The target is a tail protein from metagenomes, possibly just one domain of it: MANPNYEFQGLPDETERIVVTDVAQQFTTAQYMKNSSPAIAVVITCETHQIRFCLGGSTPTAGATGLGHILYVGQSLRLSSGRAIQTFSFINHTDQSAGVIQATWEFEPGV

The starting nanobody, numbered sequentially rather than by an antibody scheme: QVQLVESGGRLVQTGGSLRLSCAASGDTSSINELGWFRQAPGKEREFVAAIFWGNGRAYYADSVAGRFTISRDNAKNTVALQMNSLKPEDTAIYYCAADVLSDTDSFEFYWGQGTQVTVSS

The two are predicted to dock like this:
């Protein structure tokens, strides 16, 4: 059972530089699993060029009429649930723009 | 709940090949990814390969890229790991693992019992 009176602050682990592509991507279990334990959160910052993303199982598409939220250069996003991390899907807003996200994974203490 | 059963681990010679299989059963409709981890004695469990269930995209650890291939069998709930050009450092217990989407904020991650692969010099 979770401890309802204890505020979790995940321990930051390595920062990963991810080049965003023109084909929708997701995070992989290789990225969010450490020693058989999943991350509890990820902090993402967008740089170089804006990207599109979806949550909940939808697939983003590029272009001015594409599907997905826009994460602008310099904006950050924190995903703090397993479902959000698993379903976060992202793509370049504009083909060949080579957007980048920097991602830092947070794990429970003692992992 | 998801149950995973690995098979195919055995002793092989350096340079040999081996095919592992993993069958998933139970409540398999929400599998996000299915794949393989391995653990050598005294080491941390490490990622080997996985496949996204929805679109079939596969990905690999750098240490096995080009030598191992993960595939889905025509039966929807089975993955196979073809291991070629085996090295002694591939010796490990290989675990099938399923990353399952649940209705909660928590991850649901399931492990098989493991199958031993031993690569002799």
């Amino acid at each position: 059972m979770a401890n309802p009176n204890y505020e979790f602050q995940g321990l930051p682990d390595e920062t990963e530089r991810i080049v965003v592509t023109d084909v929708a991507q997701q995070f992989t279990t290789a990225q969010y699993m450490k020693n058989s334990s999943p991350a509890i959160a990820v902090v993402i910052t967008c740089e170089t060029h804006q990207i599109r993303f979806c949550l909940g199982g939808s697939t983003p598409t590029a272009g001015a009429t594409g599907l997905g939220h826009i994460l602008y250069v310099g904006q950050s996003l924190r995903l703090s649930s397993g479902r959000a991390i698993q379903t976060f899907s992202f793509i370049n807003h504009t083909d060949q723009s080579a957007g980048v996200i920097q991602a830092t994974w947070e794990f429970e203490p003692g992992v | 709940q998801v149950q995973l059963v690995e098979s195919g681990g055995r002793l092989v010679q350096t340079g040999g090949s081996l095919r592992l299989s993993c069958a998933a059963s139970g409540d398999t409709s929400s599998i996000n990814e299915l794949g393989w981890f391995r653990q050598a004695p005294g080491k941390e469990r490490e990622f080997v390969a996985a496949i996204f269930w929805g679109n079939g995209r596969a990905y690999y650890a750098d240490s096995v890229a080009g030598r191992f291939t993960i595939s889905r069998d025509n039966a929807k709930n089975t993955v196979a790991l073809q291991m070629n050009s085996l090295k002694p450092e591939d010796t490990a217990i290989y675990y099938c693992a399923a990353d399952v989407l649940s209705d909660t904020d928590s991850f649901e991650f399931y492990w098989g019992q493991g199958t031993q692969v031993t690569v002799s010099s």

All structures and binding effects described here are computed predictions, and none has been measured in an experiment.

## Variant 1

F52I+V100G+D103Y ranks far lower than the starting design, the first incumbent. The model cannot place this variant reliably, so only the old contacts offer clues. The binder's Phe52, in CDR2, lies against target Gln26 and Thr28, and isoleucine lacks its broad, flat ring. In CDR3, Val100 hydrogen-bonds through its backbone to target Gln86, an arrangement that flexible glycine may loosen, while Asp103 only grazes target Arg83.

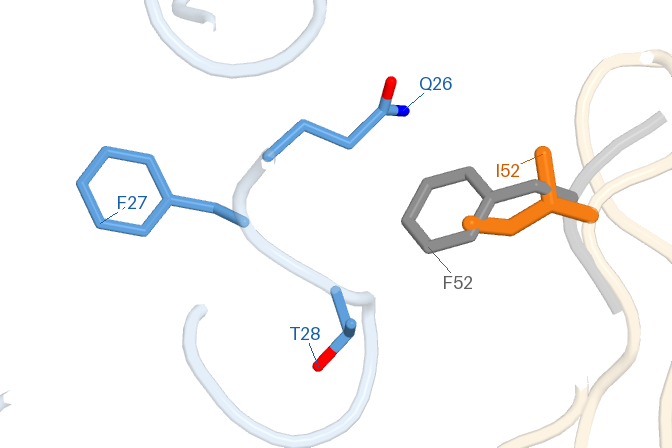
F52I beside target Gln26, Phe27 and Thr28, with the old side chain in gray, the new one in orange and target residues in blue. Only one of the repeated predictions is pictured each time, with dashes for its possible hydrogen bonds; a bond that most other predictions lack is treated as absent in the text.

## Variant 2

E33L+S102R is much less likely to bind, by the model, and yields no dependable pose. The binder's Glu33, in CDR1, hydrogen-bonds to target Tyr32 and the backbone of Thr29. Leucine's hydrocarbon side chain can do neither. Arginine at CDR3 position 102 also brings positive charge near target Arg83, which serine only brushes. Either change could be responsible.

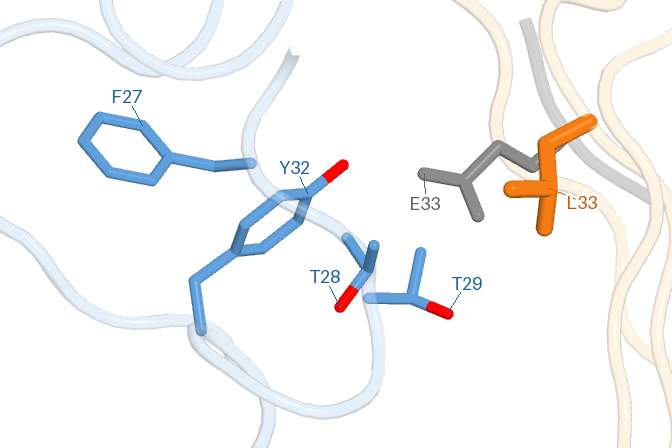
E33L, overlaid on the earlier design's pose, with target Phe27, Thr28, Thr29 and Tyr32.

## Variant 3

N32R+R57W is predicted to boost binding greatly and becomes the incumbent. Both original residues hardly reach the target. In CDR1, the longer Arg32 now hydrogen-bonds to target Tyr32 and the backbones of Phe27 and Gln86, and rests against Tyr32 and Gln86. In CDR2, Trp57 lays its ring on target Thr28.

Nearby contacts shift too: the binder's Tyr59 gains a bond to the target's Ala30 backbone, while Glu33 loses its bond to target Tyr32. Turning two nearly idle positions into working ones probably explains the gain, though their shares cannot be separated.

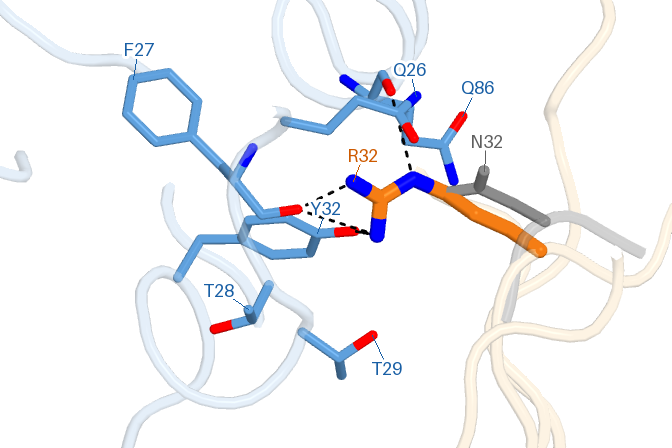
N32R among target Gln26, Phe27, Thr28, Thr29, Tyr32 and Gln86.

## Variant 4

With E33H+F107D, the modelled interaction gets far weaker, and no trustworthy pose emerges. The incumbent's Phe107, in CDR3, nestles among target Tyr32, Pro38, Gly82, Ile85 and Gln86. This largely nonpolar pocket should be a costly place to bury a charged aspartate. Histidine at binder position 33 may also fail to reproduce glutamate's hydrogen bonds to target Thr29.

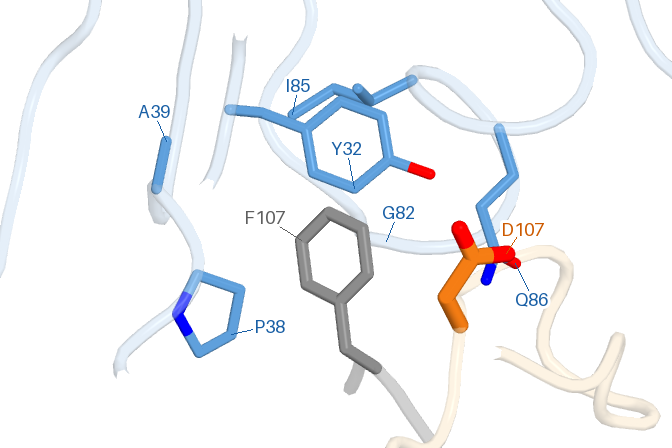
F107D, superimposed on the earlier design's pose, with target Tyr32, Pro38, Gly82, Ile85 and Gln86.

## Variant 5

E33D+Y59D is predicted to destabilize the complex severely. The binder's Asp33, one carbon shorter than glutamate, still bonds to target Thr29 but no longer to its backbone, and loses its packing. Tyr59 spans target Thr28 to Ala30, bonding to the backbones of Thr29 and Ala30, whereas Asp59 engages only Thr28. Both replacements are polar, so lost reach is a plausible cause.

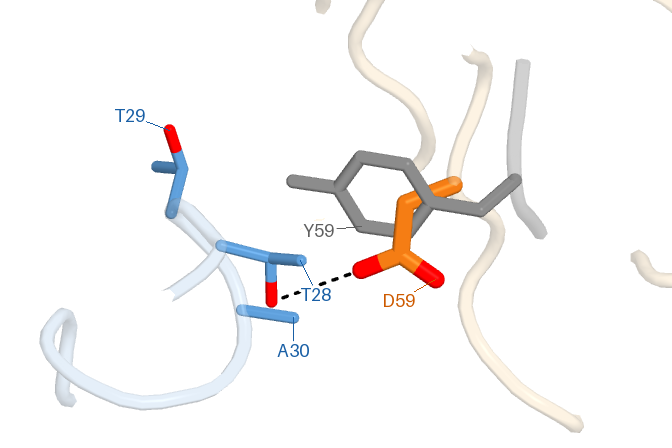
Y59D alongside target Thr28, Thr29 and Ala30.

## Variant 6

R32K+L101Y+S106Y ranks higher and takes over as the incumbent. The binder's Lys32 keeps arginine's hydrogen bonds to target Tyr32 and the Phe27 backbone, but gives up the bond to Gln86 and the packing on Tyr32. In CDR3, Leu101 rests only on target Gln86, while Tyr101 also covers Thr87 and hydrogen-bonds to Gln26. Tyr106, like the serine before it, just skims target Gly82. The added contacts point to Tyr101, although no variant tests that mutation alone.

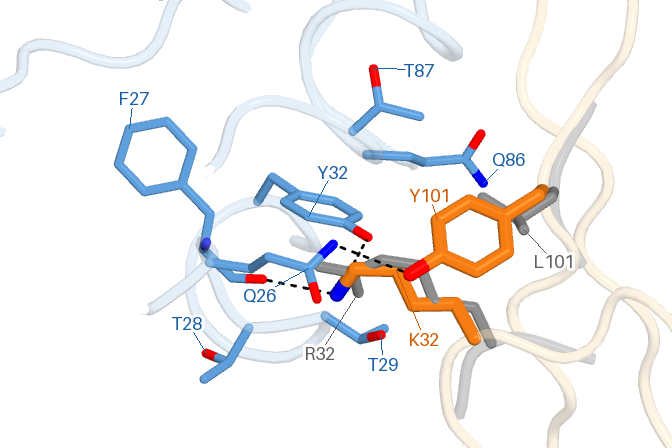
R32K and L101Y with target Gln26, Phe27, Tyr32, Gln86 and Thr87.

## Variant 7

The model finds Y59T+S102R far less likely to bind. The binder's Thr59 has a hydroxyl, but on a short side chain: it touches target Thr28 and loses tyrosine's bonds to the Thr29 and Ala30 backbones. In the incumbent, Ser102 bonds through its own backbone to target Arg83 and Gln86. Arg102 makes only glancing contact with them, perhaps because bulk or charge repulsion displaces the loop.

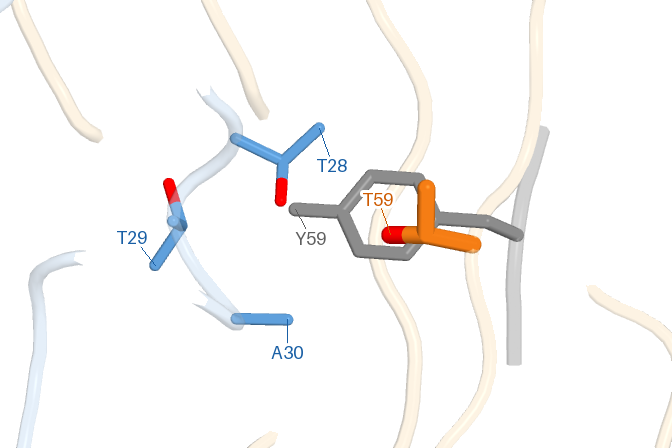
Y59T next to target Thr28, Thr29 and Ala30.

## Variant 8

Y59L+F107S is predicted to diminish binding sharply. The binder's Leu59 retains packing on target Thr28 but has no hydroxyl to offer the backbone beyond. Ser107 touches only target Pro38, leaving most of phenylalanine's pocket unfilled. A new hydrogen bond from the backbone of framework Arg45 to target Asn35 evidently does not make up for these losses.

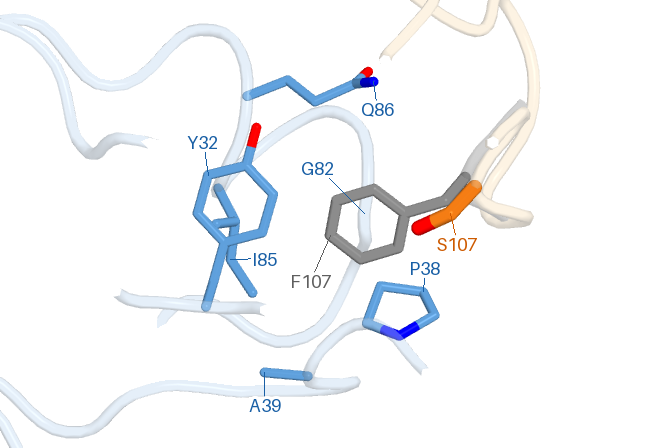
F107S facing target Tyr32, Pro38, Gly82, Ile85 and Gln86.

## Variant 9

K32N+T104D ranks much lower than the incumbent. Restoring the binder's original asparagine removes the hydrogen bonds to target Tyr32 and the Phe27 backbone, and the binder's Tyr101 also loses its bond to target Gln26. CDR3 position 104 remains on the fringe of target Arg83, so the new negative charge finds no steady partner. The result suggests that position 32 needs a long side chain.

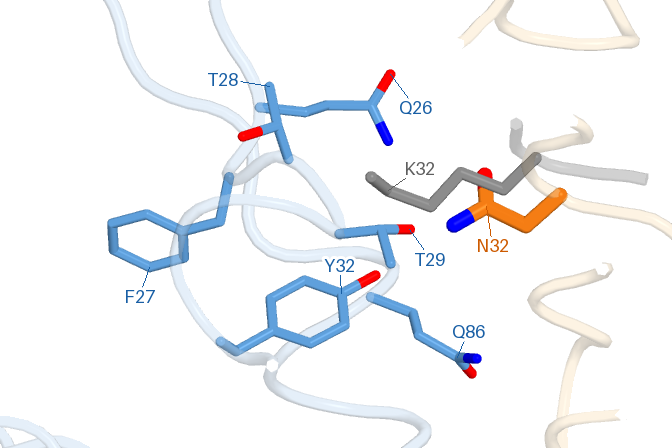
K32N near target Gln26, Phe27, Tyr32 and Gln86.

## Variant 10

The modelled interaction weakens greatly with Y59K+Y101H+D103S. The binder's Lys59 is long and can donate hydrogen bonds, yet it only leans on target Thr28, so length alone does not seem to replace tyrosine. The smaller His101 loses target Gln26 and Thr87 and scarcely meets Gln86. Binder position 103 stays marginal to target Arg83 as either aspartate or serine.

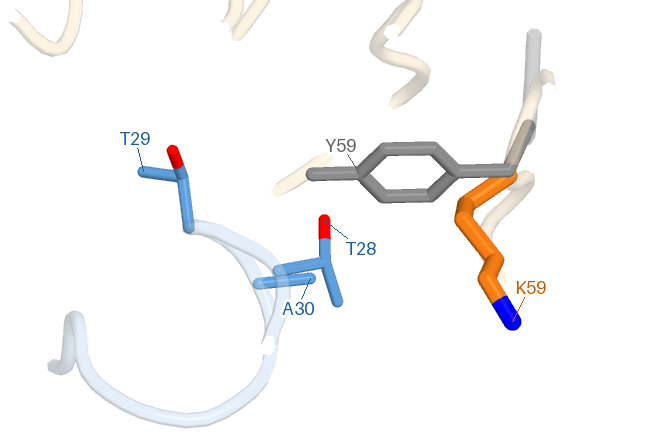
Y59K with target Thr28, Thr29 and Ala30.

## Variant 11

F52Y+V100S is less likely to bind, by the model. The binder's Tyr52 gains a hydrogen bond to the target's Phe27 backbone but forfeits phenylalanine's packing on Gln26 and Thr28. Ser100 preserves valine's backbone bond to target Gln86, though it may support the loop differently. A new hydrogen bond need not be a net gain, since polar groups must shed water to form it.

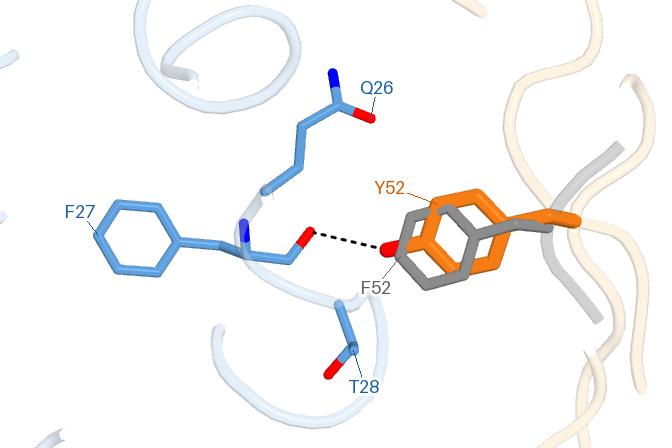
F52Y beside target Gln26, Phe27 and Thr28.

## Variant 12

F52L+Y101R+Y106Q is predicted to destabilize the complex greatly. The binder's Leu52 holds no lasting contact with the target. Arg101 merely brushes target Gln86, losing tyrosine's hold on Gln26 and Thr87, and Gln106 remains peripheral to target Gly82. The binder's Lys32 and Ser102 also let go of target Gln86, suggesting that the disturbance spreads beyond the mutated sites.

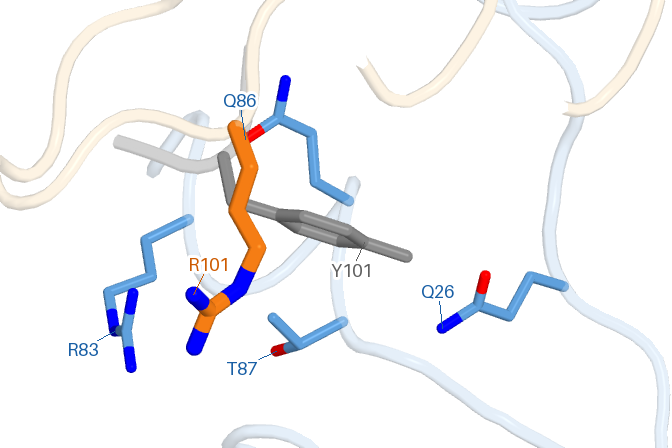
Y101R near target Gln26, Arg83, Gln86 and Thr87.

## Variant 13

F52L+Y59I ranks lower. This time the binder's Leu52 reaches target Thr28, though not Gln26. Ile59 also settles on Thr28, without tyrosine's packing on Ala30 or its bonds to the target backbone. Aliphatic side chains thus appear to recover only part of what these CDR2 rings provide. The contacts do not explain why this drop is smaller than with the earlier position 59 variants.

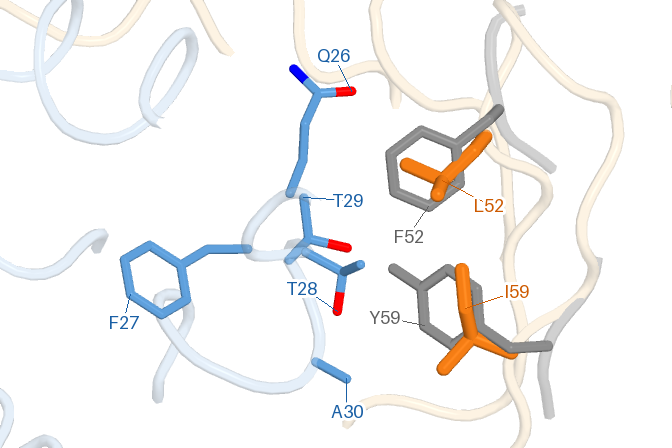
Y59I and F52L along target Gln26, Phe27, Thr28, Thr29 and Ala30.

## Variant 14

K32Y+Y106D is predicted to diminish binding. The binder's new tyrosine at position 32 still bonds to the target's Phe27 backbone and packs on Gln86, but it rests against the target's own Tyr32 without hydrogen-bonding to it. Binder Tyr101 loses its bond to target Gln26, and Phe109 leaves target Thr29. Asp106 stays at the edge of target Gly82. A rigid ring may fit position 32 less easily than flexible lysine.

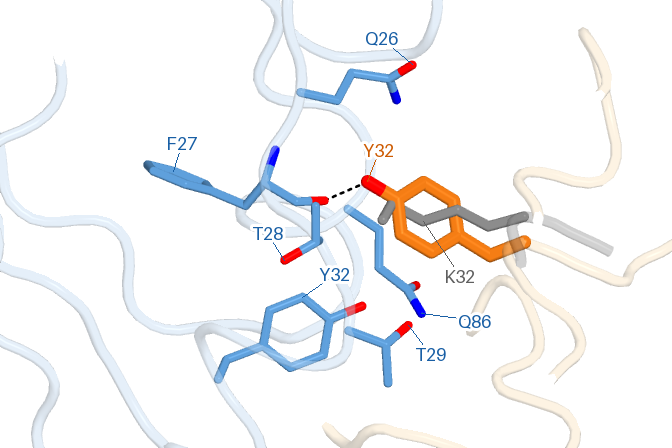
K32Y among target Gln26, Phe27, Tyr32 and Gln86.

## Variant 15

Y101M+D103A+T104A makes the modelled interaction weaker. The binder's Met101 only grazes target Gln86, and the backbone of neighboring Ser102 loses its bond to that residue. The alanines sit as loosely by target Arg83 as the residues they replace. Losing tyrosine's ring and hydroxyl is the most visible cost, although the alanines could also alter the shape of CDR3.

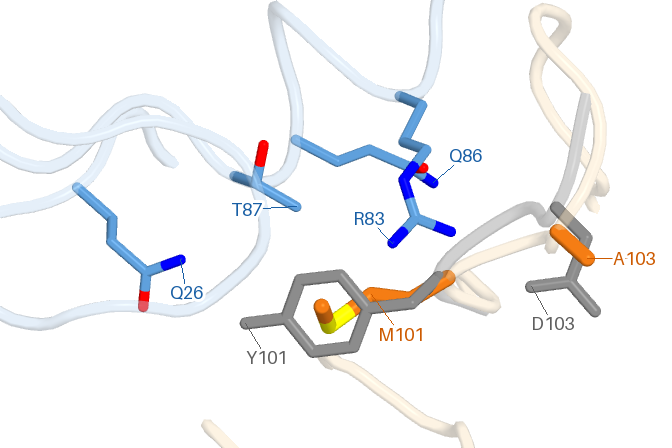
Y101M and D103A with target Gln26, Arg83, Gln86 and Thr87.

## Variant 16

By the model, F52T+S102L is less likely to bind than the incumbent. The binder's small Thr52 makes no sustained contact where phenylalanine covers target Gln26 and Thr28. Leu102 keeps its backbone bond to target Gln86 but loses the one to Arg83, and binder Lys32 no longer bonds to target Tyr32. As with arginine, a larger side chain at 102 may disturb the loop's backbone.

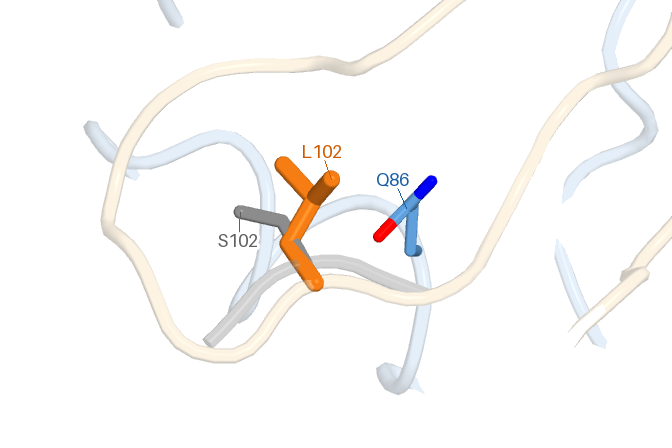
S102L next to target Gln86.

## Variant 17

F52H+F107L is predicted to destabilize the complex. The binder's His52 exchanges packing for a hydrogen bond to target Gln26. Leu107 retains most of the pocket, touching target Tyr32, Pro38, Gly82 and Gln86, but misses Ile85. Binder Tyr59 also loses its bond to the target's Ala30 backbone. The drop is milder than in the variants with aspartate or serine at 107, consistent with a pocket that prefers nonpolar bulk.

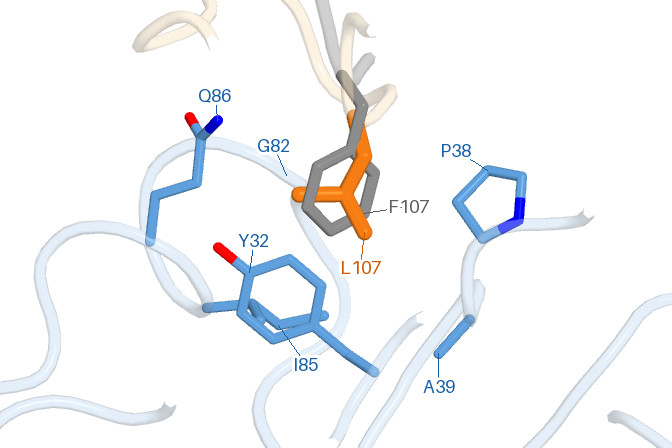
F107L amid target Tyr32, Pro38, Gly82, Ile85 and Gln86.

## Variant 18

D99V+F109Y ranks far lower. In CDR3, the binder's Asp99 hydrogen-bonds to target Thr29, Tyr32 and Gln86, linking both helical parts of the site. Valine keeps the packing on Thr29 and Tyr32 but none of those bonds. Binder Tyr109 stays on target Met33 while trading Thr29 for Pro38. The lost polar network is the likelier cause, though the two mutations are not tested separately.

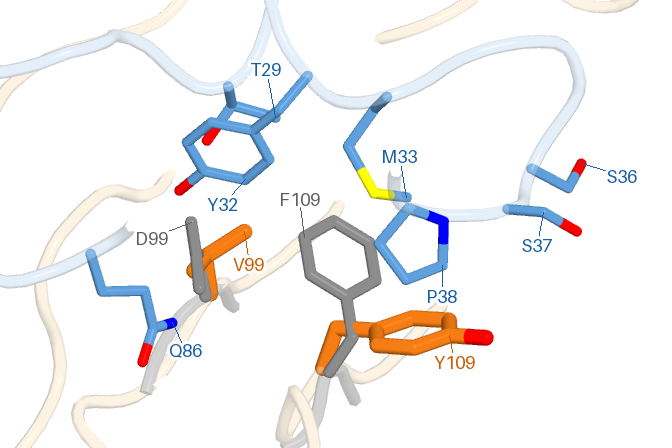
D99V and F109Y with target Thr29, Tyr32, Met33, Pro38 and Gln86.

## The final design

The best design overall is variant 6, which carries N32K+R57W+L101Y+S106Y relative to the start. It ranks far higher than the starting nanobody, and its interface is predicted with confidence.

Final sequence: QVQLVESGGRLVQTGGSLRLSCAASGDTSSIKELGWFRQAPGKEREFVAAIFWGNGWAYYADSVAGRFTISRDNAKNTVALQMNSLKPEDTAIYYCAADVYSDTDYFEFYWGQGTQVTVSS

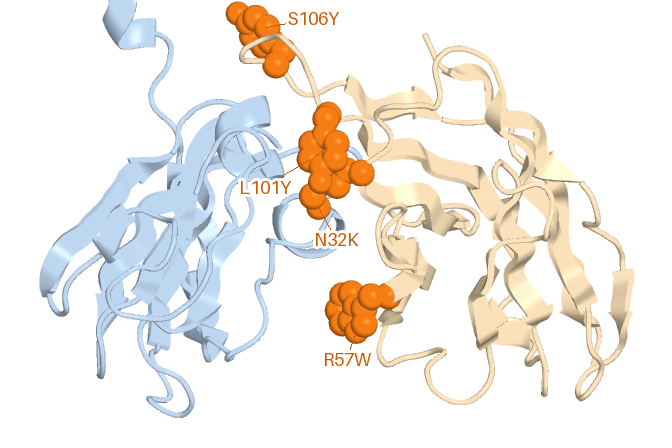
The whole final complex, with the target in pale blue, the binder in pale orange and side chains that differ from the start as orange spheres.

## What the target wants

Because every variant combines mutations, preferences at single positions remain inferences. Along the target's stretch from Gln26 to Ala30, the predictions favor aromatic cover from the binder: Phe52 and Trp57 for packing, and Tyr59 for both packing and hydrogen bonds to the backbone.

Around target Thr29, Tyr32 and Gln86, they favor polar side chains of the right reach: lysine or arginine at binder position 32, glutamate at 33 and aspartate at 99. Elsewhere in CDR3, they favor Tyr101 spanning target Gln26 and Thr87, a small Ser102, and Phe107 filling the pocket by target Pro38 and Ile85. Binder positions 103, 104 and 106 make little direct contact with any residue tried.

The predictions argue against shortening the binder's side chains at 32 and 33, removing the carboxylate at 33 or 99, adding bulk at 102, and placing a small polar residue at 107. They also disfavor replacing the rings at 52, 59 and 101, since every variant that does so with the final residues in place ranks lower.